# Fitting a minibinder to a DUF2141 domain

A phenylalanine, bulky and aromatic, begins one of the β-strands of a DUF2141 domain-containing protein from Gammaproteobacteria. That protein was the target for a 65-residue minibinder, and the sequence shown may cover only one of its domains.

Target sequence: MNLKFSLLTGNVLALSLLSTGVFSQNIKVNLTEVLSEKGQLMVAVYNKQDHWLSDKPTEIFAQKIISLEGQITNKTLQFTLELPEGEYALYLFQDKDNNGELKSNWIGIPKEPVGTSNNAKGTMGPPKYKDASFQVAAEDIVQNITLANMD

Starting binder: EEEEYVQVILYSQKDNSIMIYRATFKSDDDDDDVDVLLERALRFVRKVARSVPFRVYLVYLFIFQ

Co-folded model of the target and the binder:
Amino acid sequence: MNLKFSLLTGNVLALSLLSTGVFSQNIKVNLTEVLSEKGQLMVAVYNKQDHWLSDKPTEIFAQKIISLEGQITNKTLQFTLELPEGEYALYLFQDKDNNGELKSNWIGIPKEPVGTSNNAKGTMGPPKYKDASFQVAAEDIVQNITLANMD
Amino acid sequence: EEEEYVQVILYSQKDNSIMIYRATFKSDDDDDDVDVLLERALRFVRKVARSVPFRVYLVYLFIFQ
Repeated sequence: MNLKFSLLTGNVLALSLLSTGVFSQNIKVNLTEVLSEKGQLMVAVYNKQDHWLSDKPTEIFAQKIISLEGQITNKTLQFTLELPEGEYALYLFQDKDNNGELKSNWIGIPKEPVGTSNNAKGTMGPPKYKDASFQVAAEDIVQNITLANMD
Repeated sequence: EEEEYVQVILYSQKDNSIMIYRATFKSDDDDDDVDVLLERALRFVRKVARSVPFRVYLVYLFIFQ
């Protein structure tokens, strides 16, 4: 079977790779103040300041979607992100109704719980990319993020 | 010009999650051929593969022109 042909048509090619002890986890995220198991956690990974907080798929380097039911212990969720070496910033929100959209009022203020890497907070608006950014290298990294609940 | 991108989509049974990586390629000219795009896509896939402990992966490559 010709792999080039499958890539040109957009077909799904399933590859099974087993790797033990070769890779380490790059980023462990400890998310606290998760007050509800409703919905899913949407994690957006940005790698450019000009793209920070964009909702355009081509401006988001990576995304992770985590089903929350049965996953929360003591209002805490732990998960990992595996990223190539580089600079990144994380923005995450809890999508309580599973529609894939961050609910906001008509002014753009989020109505759903949100969090940012480095636990960055804005003073007069959203957090800044430079305050949220972190470096990924060969060593594992821990991100401790507290959800900001709007209810 | 349309942006071209490659997606790698991984399902993890460990935490019941979907991880999506995207690499966007901007053409320096209009004459990029399929072999160049495939080489860039495979390089990206290998870079992602080095970053993750794989058990079972679904690789989906989607190129927009």

All structures and effects described here came from computation, and none was confirmed by experiment. Each variant was made from the best design so far, called the parent, and compared with it. Substitutions always refer to the binder.

## 1. Y21V/F54M/Y60F/I63W

The starting binder had no reliable placement on the target, so its residues had no assignable contacts. This variant changed Y21 in strand 2, F54 in a loop, and Y60 and I63 in strand 3. It scored below the parent. Its placement was also uncertain, leaving the decline unexplained.

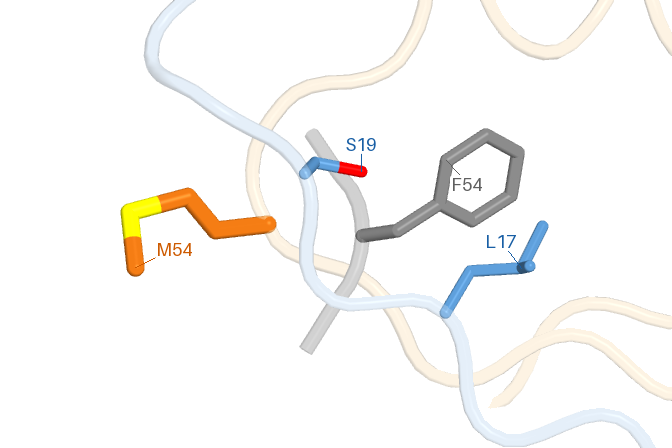
F54M near target L17 and S19, with the old side chain gray, the new one orange and target residues blue. In every panel, a dashed line is a polar contact in that particular model; the text goes by what most predictions agree on, which may be fewer bonds.

## 2. Y21N/S51T/R55P/Y57L

Y21 was replaced again, along with S51 in the helix and R55 and Y57 in strand 3, none with a known partner. The variant was a poorer predicted binder. Proline often disrupts strands, but without a credible complex no substitution could be blamed.

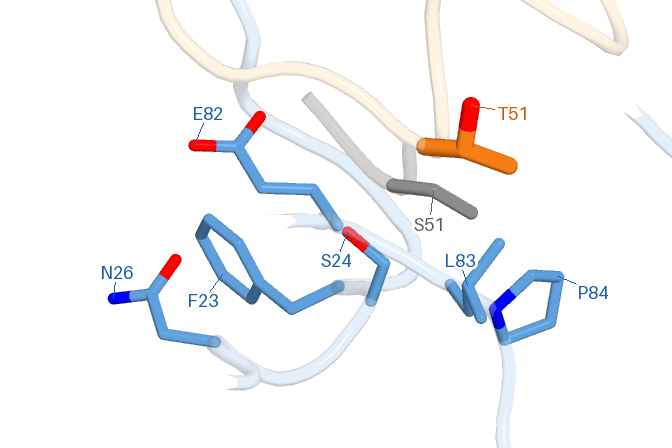
S51T with target F23, S24, N26 and E82 to P84.

## 3. P53Q/L61F

A loop proline became a flexible glutamine, and a strand 3 leucine became aromatic. The pair was predicted to be neutral. No dependable interface emerged, and the parent was retained.

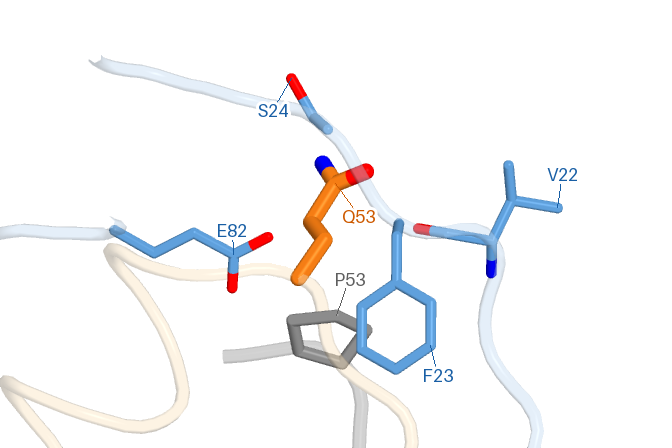
P53Q with target V22, F23, S24 and E82.

## 4. L38I/F44L/Y57F/L61W

These substitutions reshaped hydrophobic side chains in the helix (L38, F44) and strand 3 (Y57, L61). The variant ranked about level with the parent and was set aside, its position on the target still unresolved.

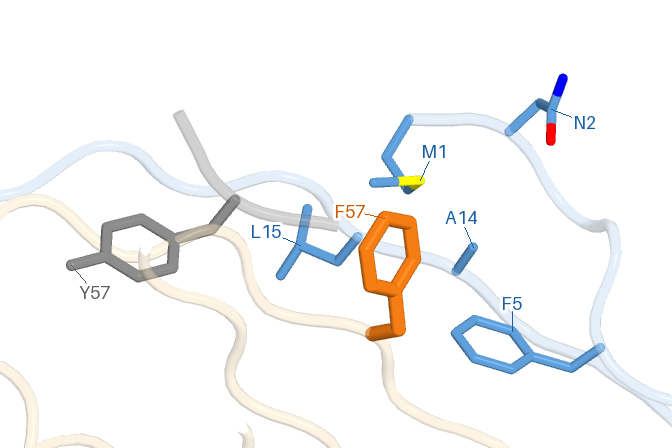
Y57F near target M1, N2, F5, A14 and L15, with the old binder superimposed on the new pose.

## 5. L38I/R50H

Both changes lay in the helix, where L38 became β-branched and R50 gave way to a shorter, mostly uncharged histidine. Predicted binding was essentially unchanged. There were again no trustworthy contacts, and the starting design remained the parent.

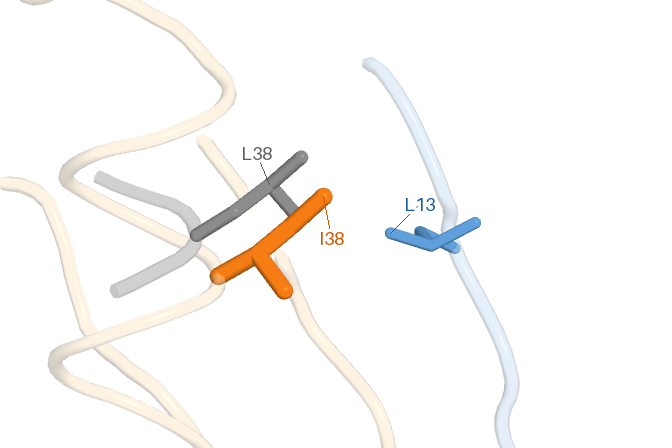
L38I near target L13, with the old binder superimposed on the new pose.

## 6. N16K/R55E

N16 in strand 2 gained a positive charge, while R55 in strand 3 had its charge reversed. Neither had an established partner. This variant was predicted to bind better and became the parent.

The binder now had a defined placement. K16 brushed target I65, I66, S67 and Q71, and E55 grazed target L17. Such light contacts hardly explained the gain, although the long lysine may have helped settle strand 2 beside the target's strand.

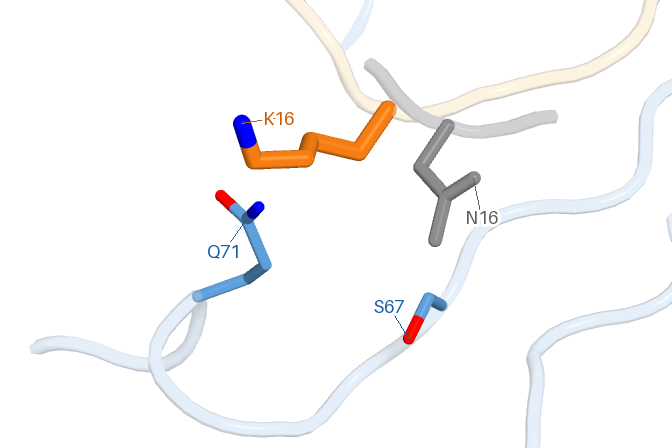
N16K with target S67 and Q71.

## 7. E4V/R43A/R46D/R50Y

E4 in strand 1 and the helix arginines R43, R46 and R50 made no persistent contact with the target. Replacing them together was predicted to be beneficial, and all four substitutions were carried forward.

The new residues stayed off the interface too. Elsewhere, binder R22 gained hydrogen bonds to the backbone of target P57 and I60, while binder E3 lost its bond to target T58 and binder L38 left target L7. The benefit was probably indirect, perhaps arising from reduced positive charge on the helix.

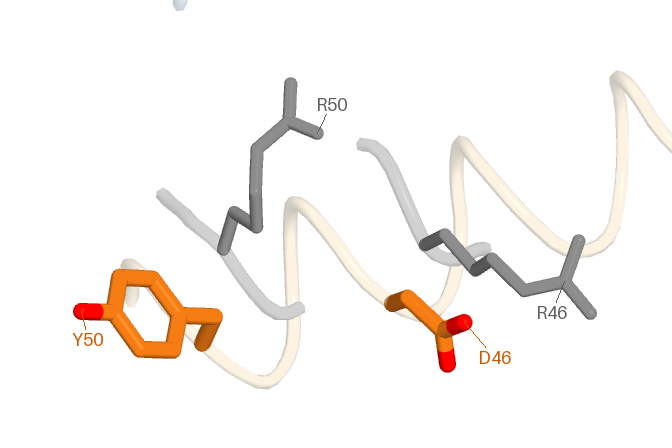
R50Y and R46D, with no target residue near enough to be drawn.

## 8. D15T/M19Q

Loop residue D15 formed a salt bridge with target K64, and M19 in strand 2 lay against target K64 and L81. With both replaced, the variant scored about the same as the parent and was not kept.

In an altered pose, T15 only skimmed target Q71, and Q19 retained K64 but not L81. The salt bridge thus seemed dispensable in this setting, as exposed ion pairs often are.

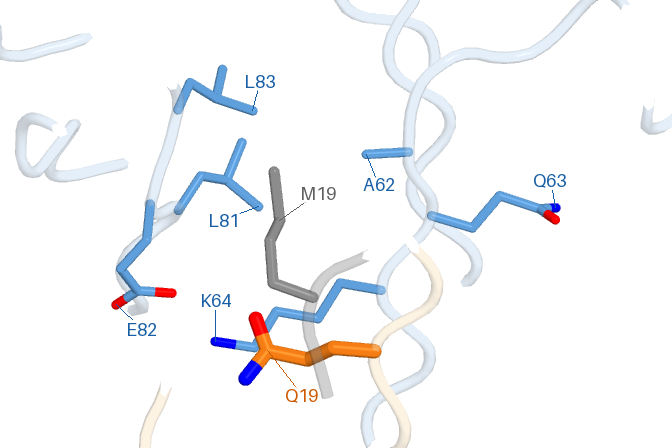
M19Q with target A62 to K64 and L81 to L83.

## 9. D28E/K47M

D28 sat in a loop without a stable target partner, and helix residue K47 just reached target P84. The variant was a better predicted binder and replaced the parent.

The binder moved, bringing M47 against target V22 and F23. Binder Y21, V48 and S51 also gathered around F23, while E28 remained unengaged. Methionine offers the reach of lysine without a charge to bury, so it plausibly suited this hydrophobic patch, although it was not tested alone.

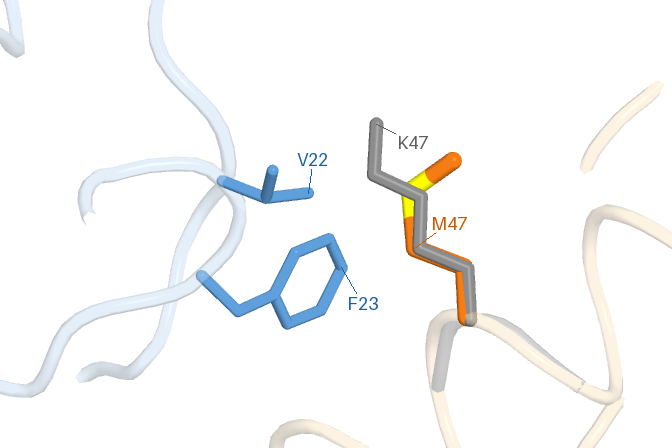
K47M with target V22 and F23, the old binder superimposed on the new pose.

## 10. K14R/S17A

Loop residue K14 had no lasting target contact, whereas S17 in strand 2 rested on target I66. The double substitution ranked higher, and this variant became the parent.

After another adjustment of the pose, A17 contacted both target K64 and I66, and binder M19 lost target L81. R14 stayed clear. A small nonpolar group may have fitted between the lysine's hydrocarbon stem and the isoleucine more comfortably than a hydroxyl did.

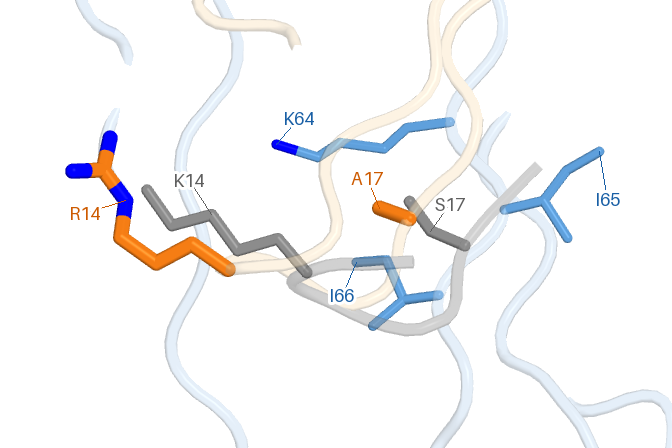
S17A and K14R with target K64, I65 and I66.

## 11. Y5R/Y50R

Y5 in strand 1 leaned on target T58, while Y50 in the helix had no regular partner. Putting arginine at both positions was predicted to be deleterious.

R5 still met T58, and R50 grazed target V22. However, the binder shifted: its I20 lost packing with target Q63, its R22 lost the bond to target P57, and its M47 left target F23. These losses apparently outweighed the return of binder M19 to target L81.

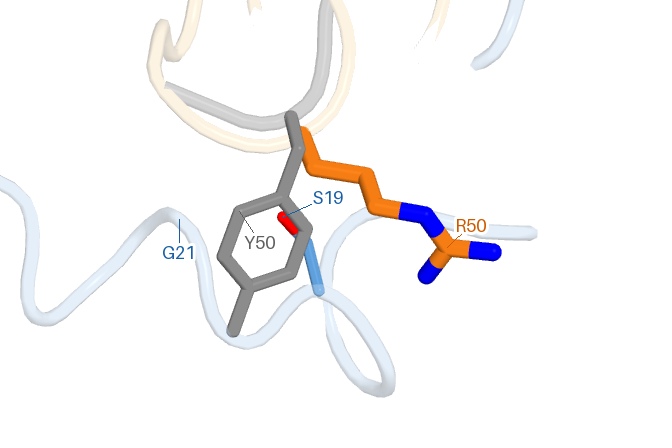
Y50R near target S19 and G21, with the old binder superimposed on the new pose.

## 12. A23P/Y50R

A23 followed R22 in strand 2 and, like Y50, did not consistently touch the target. The variant was predicted to bind worse.

P23 made slight contact with target F61, as R50 did with target L17, G21 and V22. In the displaced pose, binder V52 reached target E82, but binder R22 lost its bonds to target P57 and I60, and binder I20 no longer packed against target Q63. The rigid proline may have distorted the strand beside R22.

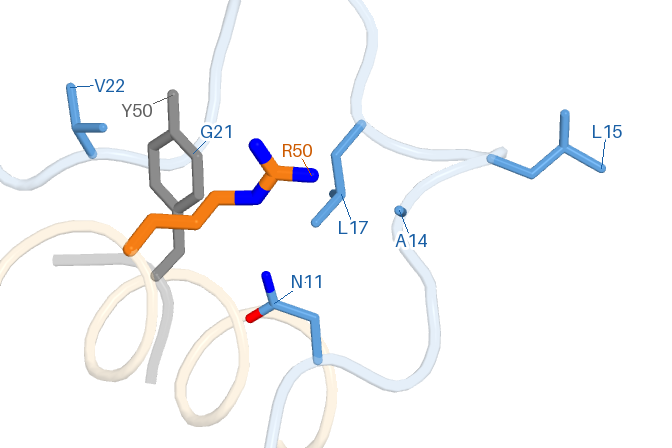
Y50R with target N11, A14, L15, L17, G21 and V22.

## 13. A23P/L42F

The same proline was paired with an enlargement of helix residue L42, which also lay off the interface. This variant scored below the parent.

F42 found no partner, and P23 again brushed target F61. Binder M19 and V52 picked up target L81 and E82, but the same R22 and I20 contacts disappeared. Their loss without Y50R pointed toward the proline.

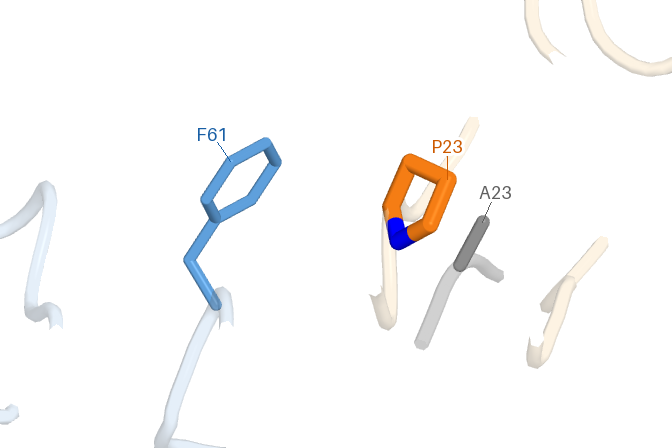
A23P beside target F61.

## 14. Y21W/R22K/A43G/Y57L

Binder Y21 lay on target A62 and hydrogen-bonded to the backbone of target E82. Binder R22 packed against target P57, bonded to the P57 and I60 backbone and to Q63, and paired main chain to main chain with target F61. A43 in the helix and Y57 in strand 3 had no steady partners. The variant ranked far lower.

No reliable complex remained. Tryptophan lacks the tyrosine hydroxyl, and lysine cannot reproduce arginine's broad array of hydrogen-bond donors. Either could have mattered, as could a helix weakened by glycine.

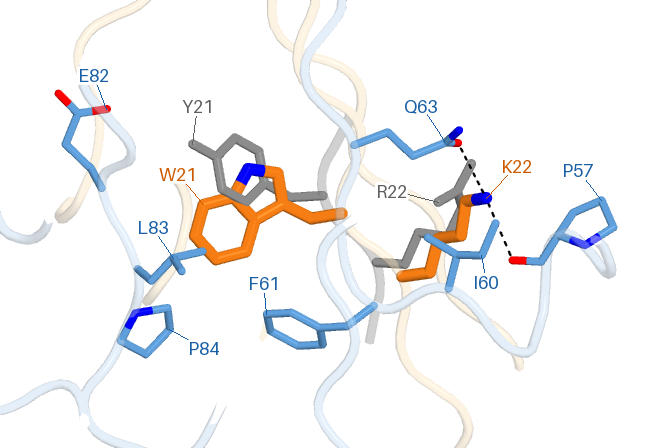
R22K and Y21W with target P57, I60, F61, Q63, E82, L83 and P84.

## 15. I18T/A23P

I18 in strand 2 paired through its backbone with target I65, while A23 was unengaged. The combination was a poorer predicted binder.

T18 preserved the pairing, as a strand-favoring residue might. The other contacts changed as in variant 13, including the loss of R22's bonds to target P57 and I60. With three different companions giving this loss, A23P was the likely cause.

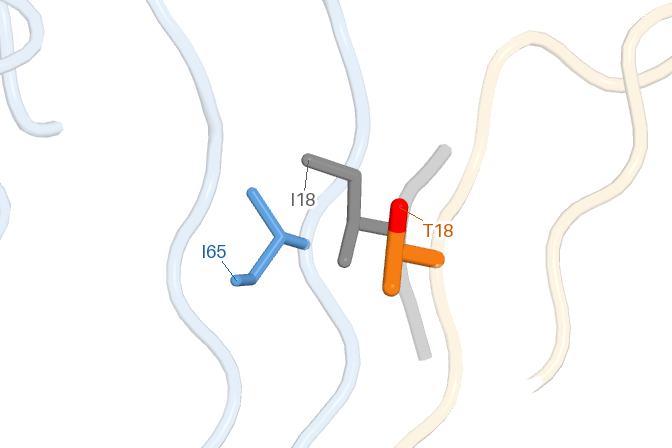
I18T beside target I65.

## 16. M19P/V59M

M19 lay against target K64 in the middle of the paired strand, and V59 in strand 3 had no sustained target contact. The variant was predicted to bind much worse.

The binder could no longer be placed with confidence. Proline lacks an amide hydrogen and restricts the backbone, so it probably broke the geometry of strand 2, though a contribution from V59M could not be excluded.

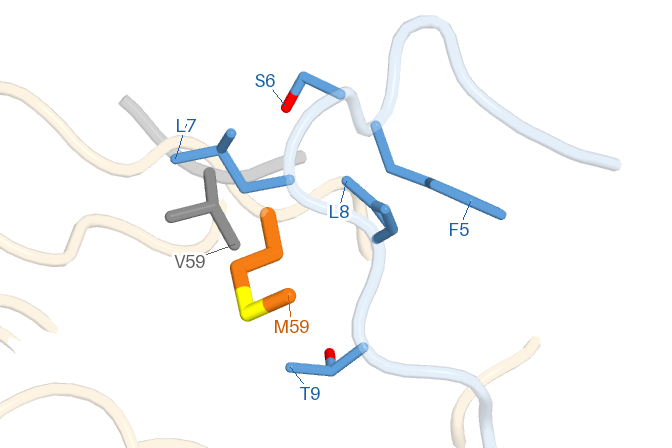
V59M near target F5 to T9, with the variant superimposed on the earlier design's pose.

## 17. D15S/A17E/R22T/V59T

This variant altered D15, the salt-bridge partner of target K64, and A17, which touched target K64 and I66. It also replaced the extensively bonded R22 and the unengaged V59. It scored far below the parent.

S15 lost the salt bridge, but E17 formed its own with K64, and T59 grazed target V12. T22 kept only the backbone pairing with target F61, and as the pose moved, binder K16 lost its backbone bond to target S67. The new ion pair seemingly could not offset loosening at both ends of the strand.

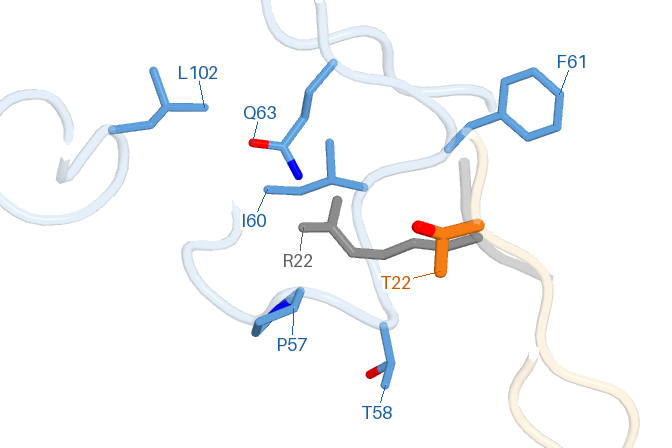
R22T with target P57, T58, I60, F61, Q63 and L102.

## 18. A17V/I20V/P53S/L61F

In strand 2, A17 touched target K64 and I66, and I20 both paired with and packed against target Q63. Loop residue P53 rested on target E82, while L61 in strand 3 had no steady partner. The set was predicted to be strongly deleterious.

V17 lost I66, V20 kept only its backbone bond, and S53 left E82. The binder shifted, its F61 meeting target L15 and its V52 meeting E82, while the D15 salt bridge broke. Several small misfits may have accumulated, with valine too bulky at 17 and too short at 20.

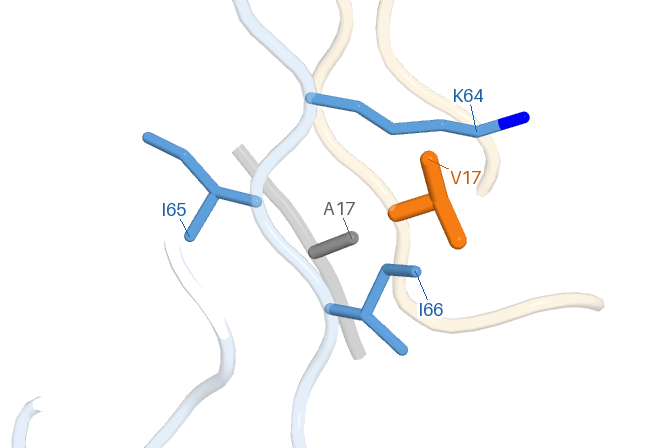
A17V with target K64, I65 and I66.

## 19. Y5R/M19I

Y5 rested on target T58, and M19 on target K64. The variant ranked lower than the parent.

I19 kept K64 and binder D15 gained target F79, but R5 scarcely reached T58. The pose shifted and lost the same I20, R22 and M47 contacts as variant 11. Since both variants carried Y5R, the tyrosine may have helped hold the binder's orientation.

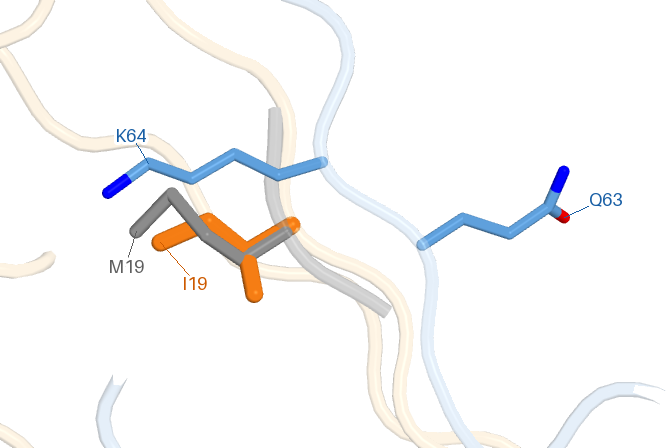
M19I with target Q63 and K64.

## What the predictions favor

Variant 10 was the best design overall. It carried E4V/K14R/N16K/S17A/D28E/R43A/R46D/K47M/R50Y/R55E, had a confidently modelled interface and was a far better predicted binder than the start.

Final binder: EEEVYVQVILYSQRDKAIMIYRATFKSEDDDDDVDVLLERALAFVDMVAYSVPFEVYLVYLFIFQ

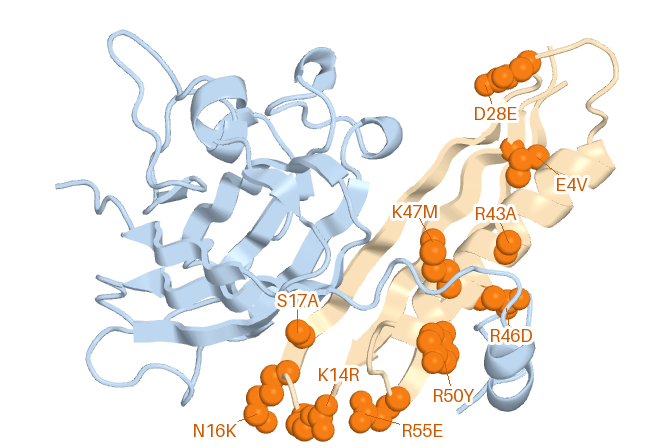
The whole final complex, with the target pale blue, the binder pale orange and side chains that differ from the start as orange spheres.

The predictions favored a binder that extended the target's sheet, with binder K16, I18, I20 and R22 pairing through their backbones with target S67, I65, Q63 and F61. Along that strand, the preferred side chains were a small nonpolar one at 17, isoleucine at 20, tyrosine at 21 and arginine at 22, which reached the backbone of target P57 and I60. Binder D15 and M19 met target K64, although an earlier parent tolerated their replacement.

A second, largely hydrophobic surface supported the strand. Binder F44 lay on target F61, M47 on target S19 and F23, and S51 on F23, with binder Y5 on target T58 and binder P53 on target E82 at the margins. Most of these preferences were inferred from combined substitutions. On that evidence, the predictions favored keeping an uncharged side chain at 47 and avoiding proline at 19 or 23, arginine at 5, and any replacement of R22 that gave up its hydrogen bonds.